An Antibody on a CRM Domain: Reading an Acidic Helix Side Chain by Side Chain

One aspartate gives this site its character. It sits on a helix of the target, and in the starting model an arginine from the antibody's heavy chain pairs with its negative charge while an asparagine from the light chain hydrogen-bonds to it. More acidic residues line the same helix, with greasy patches and a loop beside them. The target is a CRM domain-containing protein from Archaea, and the binder is an antibody Fv, a heavy-chain and a light-chain variable domain. The structures here are computed models, and whether each change helps or hurts binding is likewise a computed prediction that no experiment has checked.

Target sequence: MAKDRFTPITVRIGKDGITDSVVSELSDQLSKRGLVKAKANRGMLNGSSERTDAFEGLADATGSLLVHSRGNIAVFWSGRS

Starting antibody: VH: QVQLVQSGAEVKKPGSSVKVSCKASGGTSRTNRISWVRQAPGQGLEWMGWIRVSDGTPNYAQKFQGRVIITADESSNTAYMELNSLKSEDTAVYYCAKTTFTPGSSSGGFGFWTITIWGQGTMVTVSS VL: DIVLTQTPLSLPVSLGDQASISCRSSQSFVDSSGDSFLHWYLQKPGQSPKLLIYKTSERYSGVPDRFSGSGSGTDFTLKISRVEAEDLGVYFCSQVHDSNTYTFGAGTKLELK

Modelled complex:
């Protein structure tokens, strides 16, 4: 979506990967904002397939939609207007 | 809880194809990944593949590569499994199942997808 | 290829007995965090399988505390502290491994003596 290039990164996925705390943080932000941008720290995910699978997992765990991803950045939508 | 409702039983001849449907309804969260698992009469469980609903990307078990086609229609919340070139050995109950992401519990993990909720099964009988 | 070997294949019990089912994997598989994604399912007669235990020891929602899972590496165990009639059926272990692919054990039939 054109709007996602201006959305600030407000969730970061560190060396610990996709943990319960990352899921909780993204869920909390999605409840407050319909659209949330996350970034995986450099070197966390190797290859585009691994990145997509991890981001899809985060969307599933938060009950949200992965609407865009590029490199280590993903945009999640709550599914509500 | 989400419910997975599958199409009805089918009787097929060898060499034909079958396409089983799986409709997801209910629950508070989306169904992002559907797996297909079969069980021959009196036998164990055999994973066939899954589909990522968001972009239609499938993953097939090596045994079924080239014979199975798994698809999804997000607008109807329905997944499909088509098995071609049927043989009598393909006689089985075919299950669809919601596959749910399980986060990692310690440092350095990305988690895995876990098969959680199963449809009622579809009996496919292949006989001449 | 990963093979899951369950023992025993048939486990006759009396109601109230403790039951123990073993699952051995041909290869150790853990994610980068050291977690083992070894799961247990129960298929009651005439029903679809249902998830009991995920990630070795975590009980799924609604599963009674008489079910417990343990293990590490290649050796995993499901225990039932006091078998009830509703626990009868076939127990399958399952392992999730590379590229989110799945292997099932052959099953252990828990049945009355």
């Amino acid at each position: 979506m054109a709007k996602d290039r201006f959305t600030p990164i407000t969730v970061r996925i560190g060396k610990d990967g996709i943990t319960d705390s990352v899921v909780s943080e993204l869920s909390d932000q999605l409840s407050k904002r319909g659209l949330v941008k996350a970034k995986a720290n450099r070197g966390m995910l190797n290859g585009s397939s691994e990145r997509t699978d991890a981001f899809e997992g985060l969307a599933d765990a938060t009950g949200s939609l992965l609407v865009h991803s590029r490199g280590n950045i993903a945009v999640f939508w709550s599914g509500r207007s | 809880q989400v419910q997975l409702v599958q199409s009805g039983a089918e009787v097929k001849k060898p060499g034909s194809s079958v396409k089983v449907s799986c409709k997801a309804s209910g629950g508070t969260s989306r169904t992002n990944r559907i797996s297909w698992v079969r069980q021959a009469p009196g036998q164990g469980l055999e994973w066939m593949g899954w589909i990522r609903v968001s972009d239609g990307t499938p993953n097939y078990a090596q045994k079924f590569q080239g014979r199975v086609i798994i698809t999804a229609d997000e607008s109807s919340n329905t997944a499909y499994m088509e098995l071609n070139s049927l043989k009598s050995e393909d006689t089985a109950v075919y299950y669809c199942a919601k596959t749910t992401f399980t986060p990692g519990s310690s440092s350095g993990g990305f988690g895995f997808w876990t098969i959680t909720i199963w449809g009622q099964g579809t009996m496919v009988t292949v006989s001449s | 290829d990963i093979v899951l070997t369950q023992t025993p294949l048939s486990l006759p019990v009396s109601l109230g007995d403790q039951a123990s089912i073993s699952c051995r994997s041909s290869q150790s598989f853990v994610d980068s965090s050291g977690d083992s994604f070894l799961h247990w399912y129960l298929q009651k007669p005439g029903q679809s399988p249902k998830l009991l235990i995920y990630k070795t020891s975590e009980r799924y929602s609604g599963v009674p505390d008489r079910f417990s899972g343990s293990g590490s590496g290649t050796d995993f165990t499901l225990k039932i502290s006091r078998v009830e009639a509703e626990d009868l059926g076939v127990y399958f272990c399952s392992q999730v491994h590379d590229s989110n692919t799945y292997t099932f054990g052959a099953g252990t039939k828990l049945e009355l003596k």

Residues are numbered sequentially along each chain. The aspartate is Asp53 of the target, held by heavy-chain Arg33 and light-chain Asn100. Nearby on the helix are Glu56 and Asp60. The long third heavy-chain loop, CDR-H3, covers the target's 15–19 loop and reaches Met44 and Leu45. Each mutant below is compared with the working design, the best one so far.

The first mutant puts leucine in place of heavy-chain Thr100 and valine in place of heavy-chain Pro103, both in CDR-H3. Together they are predicted to impair binding, so the starting antibody remains the working design. Pro103 rests against the target's Thr19 and Val23; Val103 touches Asp20 instead. Residue 100 stays at the fringe of Asp60 either way, and the neighboring Gly104 loses its backbone hydrogen bond with Ile18. One likely factor is that greasy valine gains little from charged Asp20, though the two mutations cannot be separated.

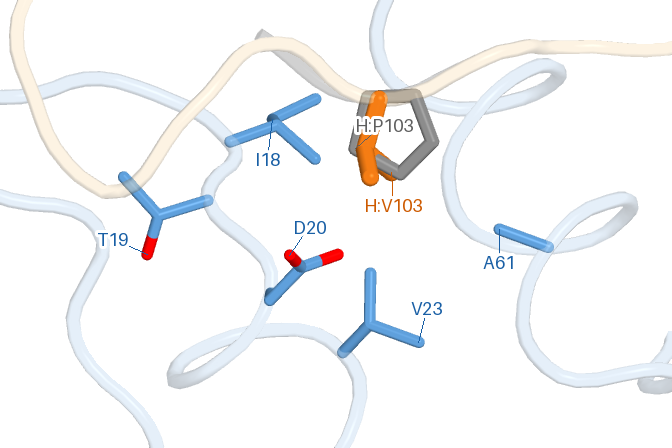
Valine in place of heavy-chain Pro103, near target residues Thr19, Asp20 and Val23, with the old side chain gray, the new one orange and the target blue. Dashes in these pictures mark polar contacts in a single prediction; only those that persist from model to model count as bonds in the text.

Two CDR-H3 glycines change in the next mutant: phenylalanine in place of heavy-chain Gly104 and tyrosine in place of heavy-chain Gly108. Predicted affinity falls, and neither mutation is kept. Gly104 had shared a backbone hydrogen bond with the target's Ile18, but Phe104 finds no lasting partner. Tyr108 does lie against Asp16, where the glycine had only grazed it, while Pro103 loses its contact with Thr19. The bulk of the new rings may disturb a closely fitted loop; which ring matters more is unknown.

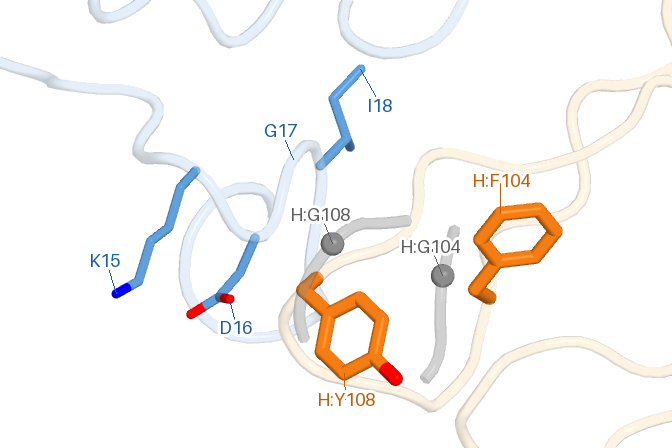
Phenylalanine in place of heavy-chain Gly104 and tyrosine in place of Gly108, near target residues Asp16 and Ile18.

Leucine in place of heavy-chain Phe110, also in CDR-H3, is a single mutation. It is predicted to improve binding, and the working design now carries Leu110. The phenylalanine had lain across the target's Gly17, Met44 and Leu45. The smaller leucine contacts Ile18, Leu45 and the Glu50 side chain, and Pro103 now also touches Asp20, although Gly109 gives up a backbone hydrogen bond with Asp16. A compact aliphatic side chain probably suits the greasy surface of Ile18 and Leu45.

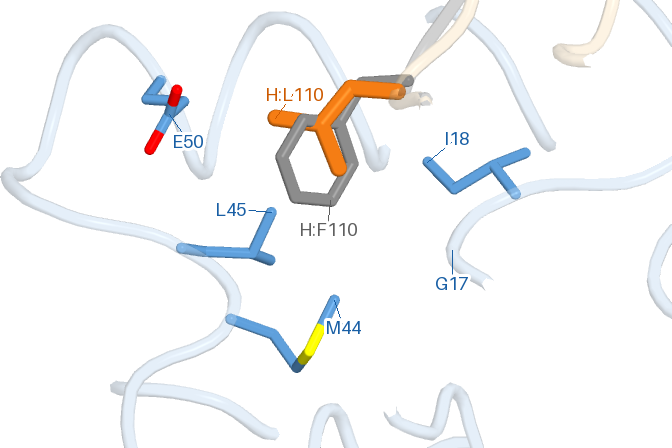
Leucine in place of heavy-chain Phe110, near target residues Ile18, Leu45 and Glu50.

The next mutant has tyrosine in place of heavy-chain Asn32, in CDR-H1, and threonine in place of heavy-chain Pro58, in CDR-H2. Predicted affinity rises, and both mutations are carried forward. Asn32 had made one hydrogen bond to the target's Asp60. Tyr32 lies against Glu56, Ala59 and Asp60, and its side chain hydrogen-bonds to the backbone of Ser64. Residue 58 has no lasting contact before or after. Tyrosine's larger surface, still able to hydrogen-bond, is a plausible reason for the gain, even though Arg30 loses its contact with Leu65.

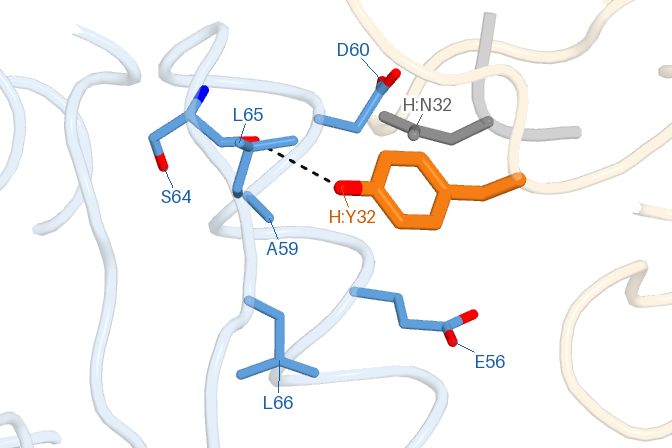
Tyrosine in place of heavy-chain Asn32, near target residues Glu56, Ala59, Asp60 and Ser64.

Three heavy-chain mutations arrive together here: valine in place of Ser54 in CDR-H2, then proline in place of Ser107 and serine in place of Gly108 in CDR-H3. The trio is predicted to impair binding and is dropped. Ser54 had hydrogen-bonded to the target's Glu56; Val54 only touches it. Pro107 loses Ser107's contact with Asp16, and Ser108 loses a backbone hydrogen bond to the same residue. Swapping a polar side chain for a greasy one beside an acid probably costs something, but the share of each mutation stays open.

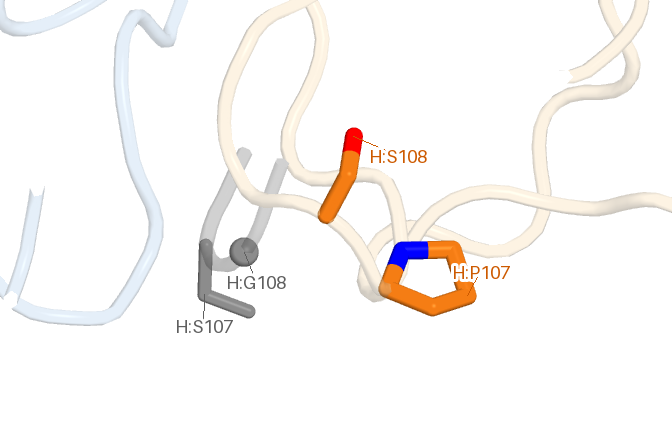
Proline in place of heavy-chain Ser107 and serine in place of Gly108, with the old binder laid onto the new pose and no target residue close enough to be drawn.

Next come histidine in place of heavy-chain Lys98 and valine in place of heavy-chain Leu110, both in CDR-H3. This pair is also predicted to impair binding, so Lys98 and Leu110 stay. Lys98 forms a salt bridge with the target's Asp60, which His98 does not replace. Val110 keeps only a slight touch on Ile18, where Leu110 had also reached Leu45 and Glu50. Valine's shorter side chain may simply cover less, while the lost charge pairing could weigh just as much.

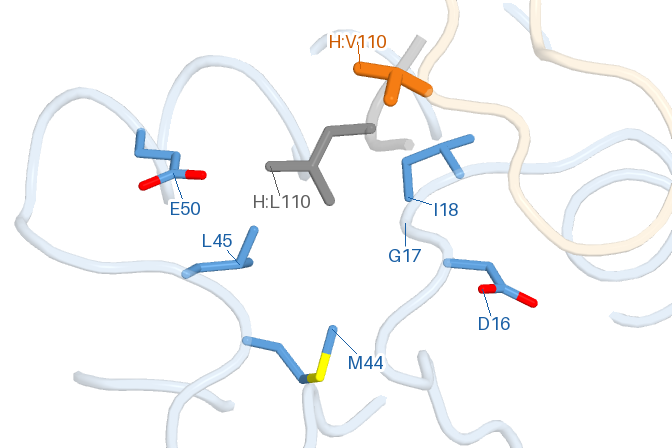
Valine in place of heavy-chain Leu110, near target residues Ile18, Leu45 and Glu50.

Isoleucine in place of heavy-chain Arg30, in CDR-H1, is paired with serine in place of heavy-chain Thr100, in CDR-H3. The mutant is predicted to improve binding and becomes the working design. Arg30 had only brushed the target's Asp60, whereas Ile30 settles on Leu65, greasy against greasy, which likely helps. Ser100 sits at the edge of Asp60 just as Thr100 did. Tyr32 adds a side-chain hydrogen bond to the backbone of Leu66, while Phe101 loses its packing on Asp60.

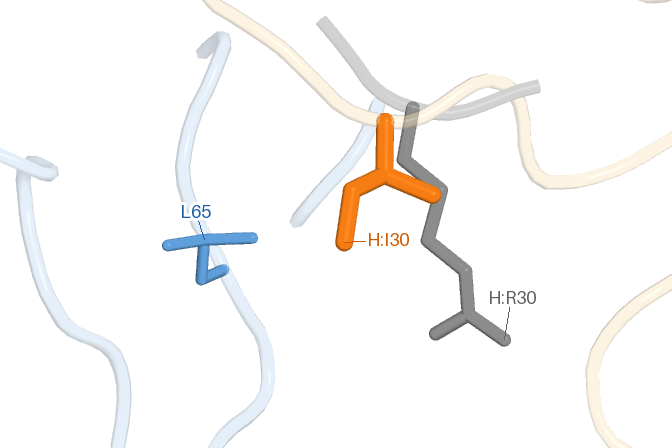
Isoleucine in place of heavy-chain Arg30, near target residue Leu65.

Now lysine in place of heavy-chain Arg52, in CDR-H2, is combined with tyrosine in place of heavy-chain Gly109, in CDR-H3. Predicted affinity falls sharply, and the working design is unchanged. Arg52 pairs with the target's Asp53, hydrogen-bonds to Ser49 and lies on Thr52; Lys52 keeps only the salt bridge. Tyr109 gains contact with Gly17 and Met44, but Leu110 loses Ile18 and Leu45. Charge alone seems not to replace all that arginine does, though the bulky Tyr109 may be as much to blame.

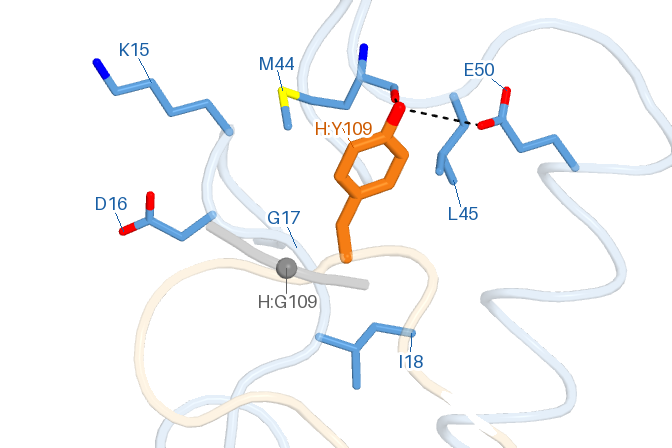
Tyrosine in place of heavy-chain Gly109, with the old binder laid onto the new pose, near target residues Asp16, Gly17 and Met44.

The following mutant has threonine in place of heavy-chain Gly104 and glycine in place of heavy-chain Ser106, both in CDR-H3, plus asparagine in place of light-chain Glu58, in CDR-L2. It is predicted to improve binding, and all three mutations are carried forward. Thr104 keeps the backbone hydrogen bond with the target's Ile18 and adds side-chain contact with Ile18 and Thr19. Gly106 grazes Asp16 and Thr19 as the serine did, and light-chain residue 58 touches nothing lasting. The modest size of threonine may let it add contact without upsetting the loop, but no mutant tests it alone.

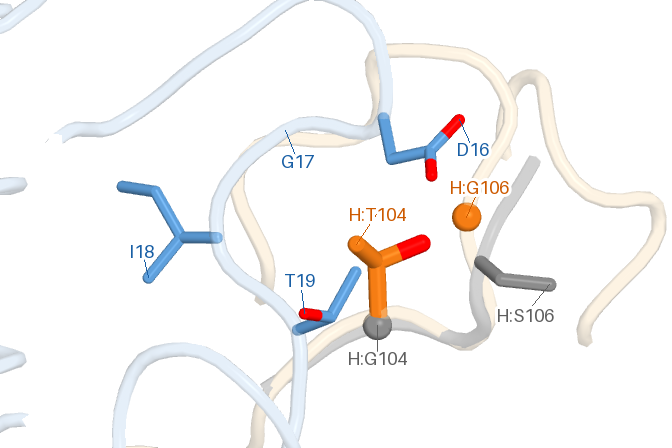
Threonine in place of heavy-chain Gly104 and glycine in place of Ser106, near target residues Asp16, Ile18 and Thr19.

Glycine in place of heavy-chain Ser107, in CDR-H3, is tested by itself. Predicted affinity hardly moves, and the serine stays. Ser107 shares a backbone hydrogen bond with the target's Asp16, while Gly107 merely skims Lys15 and Asp16. That bond therefore appears to contribute little on its own.

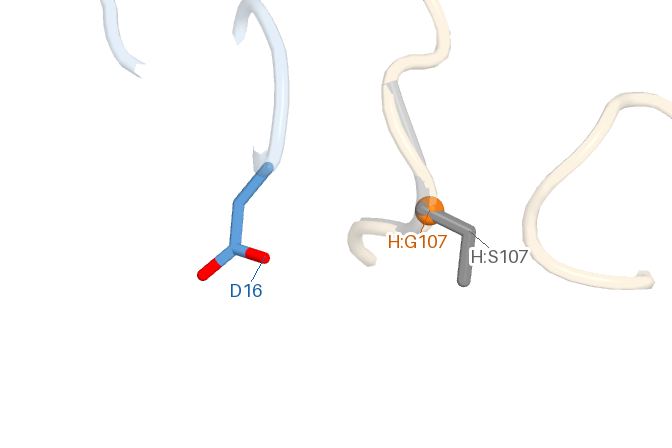
Glycine in place of heavy-chain Ser107, near target residue Asp16.

Valine in place of heavy-chain Thr31, in CDR-H1, and glutamate in place of heavy-chain Thr57, in CDR-H2, leave predicted binding about level, so neither is adopted. Residue 31 has no lasting contact in either form. Glu57 gains a hydrogen bond to the target's Ser49, but Tyr32 loses its bond to the backbone of Leu66 and Arg52 its packing on Glu56. The gain and losses may roughly cancel.

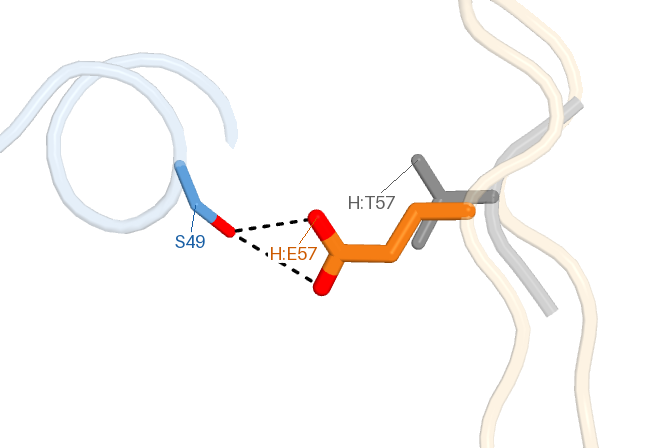
Glutamate in place of heavy-chain Thr57, near target residue Ser49.

Three more heavy-chain mutations are combined: tryptophan in place of Tyr32 and glutamate in place of Arg33, both in CDR-H1, and leucine in place of Pro103 in CDR-H3. The mutant is predicted to impair binding severely and is set aside. The model cannot place this antibody on the target reliably, so its new contacts cannot be read. Arg33 had paired with Asp53, and a glutamate there would set negative against negative, a likely contributor. The parts played by Trp32 and Leu103 remain unknown.

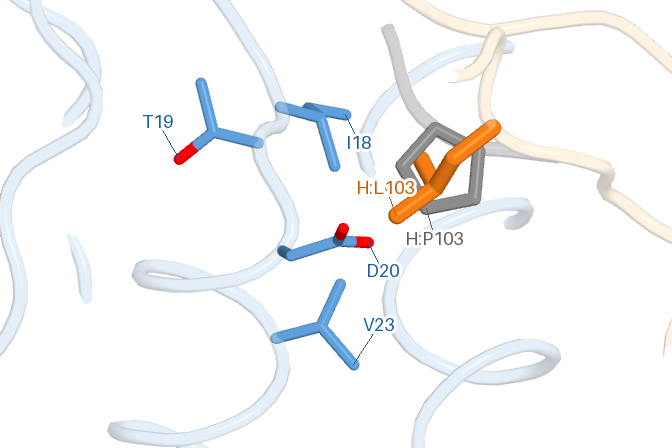
Leucine in place of heavy-chain Pro103, near target residues Thr19, Asp20 and Val23.

Threonine in place of heavy-chain Arg52, in CDR-H2, is a clean test of that position. It is predicted to impair binding, and Arg52 stays. Thr52 touches the target's Glu56 but loses the salt bridge with Asp53 and the hydrogen bonds to Ser49. Arg33 picks up a salt bridge with Glu56, yet heavy-chain Asp55 now lies close to that same acid. A short, uncharged side chain probably cannot make up for arginine's reach and charge.

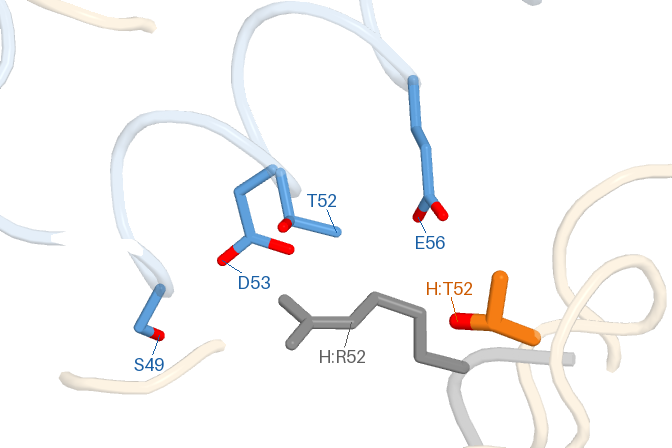
Threonine in place of heavy-chain Arg52, near target residues Ser49, Thr52, Asp53 and Glu56.

Two CDR-H1 mutations follow: threonine in place of heavy-chain Ser29 and lysine in place of heavy-chain Arg33. Predicted binding is essentially unchanged, and the working design keeps its serine and arginine. Residue 29 lacks a lasting contact in both versions. Lys33 retains the salt bridge with the target's Asp53, which suggests that positive charge is the main need here.

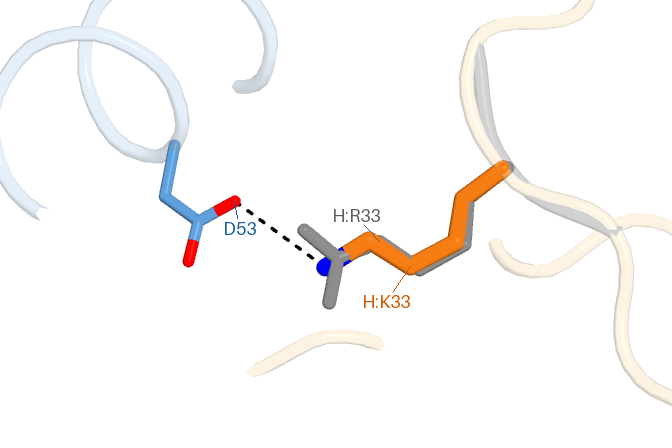
Lysine in place of heavy-chain Arg33, near target residue Asp53.

Phenylalanine in place of light-chain Leu38, in CDR-L1, makes no real difference to predicted affinity and is not adopted. Neither side chain has a lasting contact with the target, which fits the flat result.

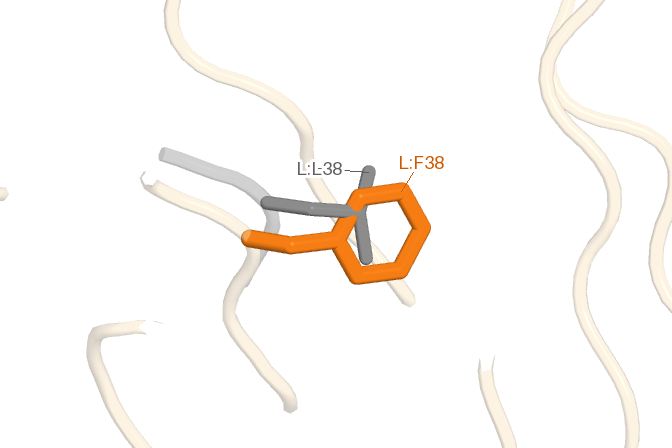
Phenylalanine in place of light-chain Leu38, with no target residue close enough to be drawn.

The best design overall is therefore the mutant that introduced Thr104, Gly106 and light-chain Asn58, on top of heavy-chain Ile30, Tyr32, Thr58, Ser100 and Leu110. Its predicted affinity is far above that of the starting antibody.

Final antibody: VH: QVQLVQSGAEVKKPGSSVKVSCKASGGTSITYRISWVRQAPGQGLEWMGWIRVSDGTTNYAQKFQGRVIITADESSNTAYMELNSLKSEDTAVYYCAKTSFTPTSGSGGLGFWTITIWGQGTMVTVSS VL: DIVLTQTPLSLPVSLGDQASISCRSSQSFVDSSGDSFLHWYLQKPGQSPKLLIYKTSNRYSGVPDRFSGSGSGTDFTLKISRVEAEDLGVYFCSQVHDSNTYTFGAGTKLELK

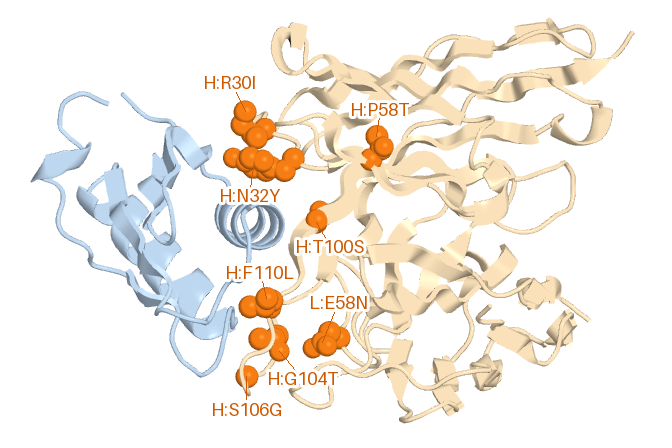
The whole final complex, with the target pale blue, the binder pale orange and the side chains that differ from the start shown as orange spheres.

What does this target want from a binder? The predictions favor positive charge facing the acidic helix. Heavy-chain residue 33 needs a basic side chain for Asp53, and lysine serves about as well as arginine. Position 52 is stricter: threonine alone is predicted to hurt, and lysine fared badly alongside another mutation, so arginine is the safe choice. Lys98, facing Asp60, also looks worth keeping, though it was only changed together with Leu110.

Greasy contacts call for a measured size. Leucine at 110 is favored over phenylalanine, and probably over valine, against Ile18 and Leu45. Isoleucine at 30 suits Leu65, and tyrosine at 32 suits the stretch from Glu56 to Leu66; both came with partner mutations that show little change in contact. Pro103 is best left alone, since both mutants that replaced it did worse, though never by that change alone.

In the CDR-H3 loop, avoid large side chains at 104 and be wary of replacing Gly108 or Gly109, again with the doubt that comes from combined mutations. Threonine at 104 appears to be tolerated and may help. Changes at positions without lasting contact, such as light-chain residue 38, offer little to gain.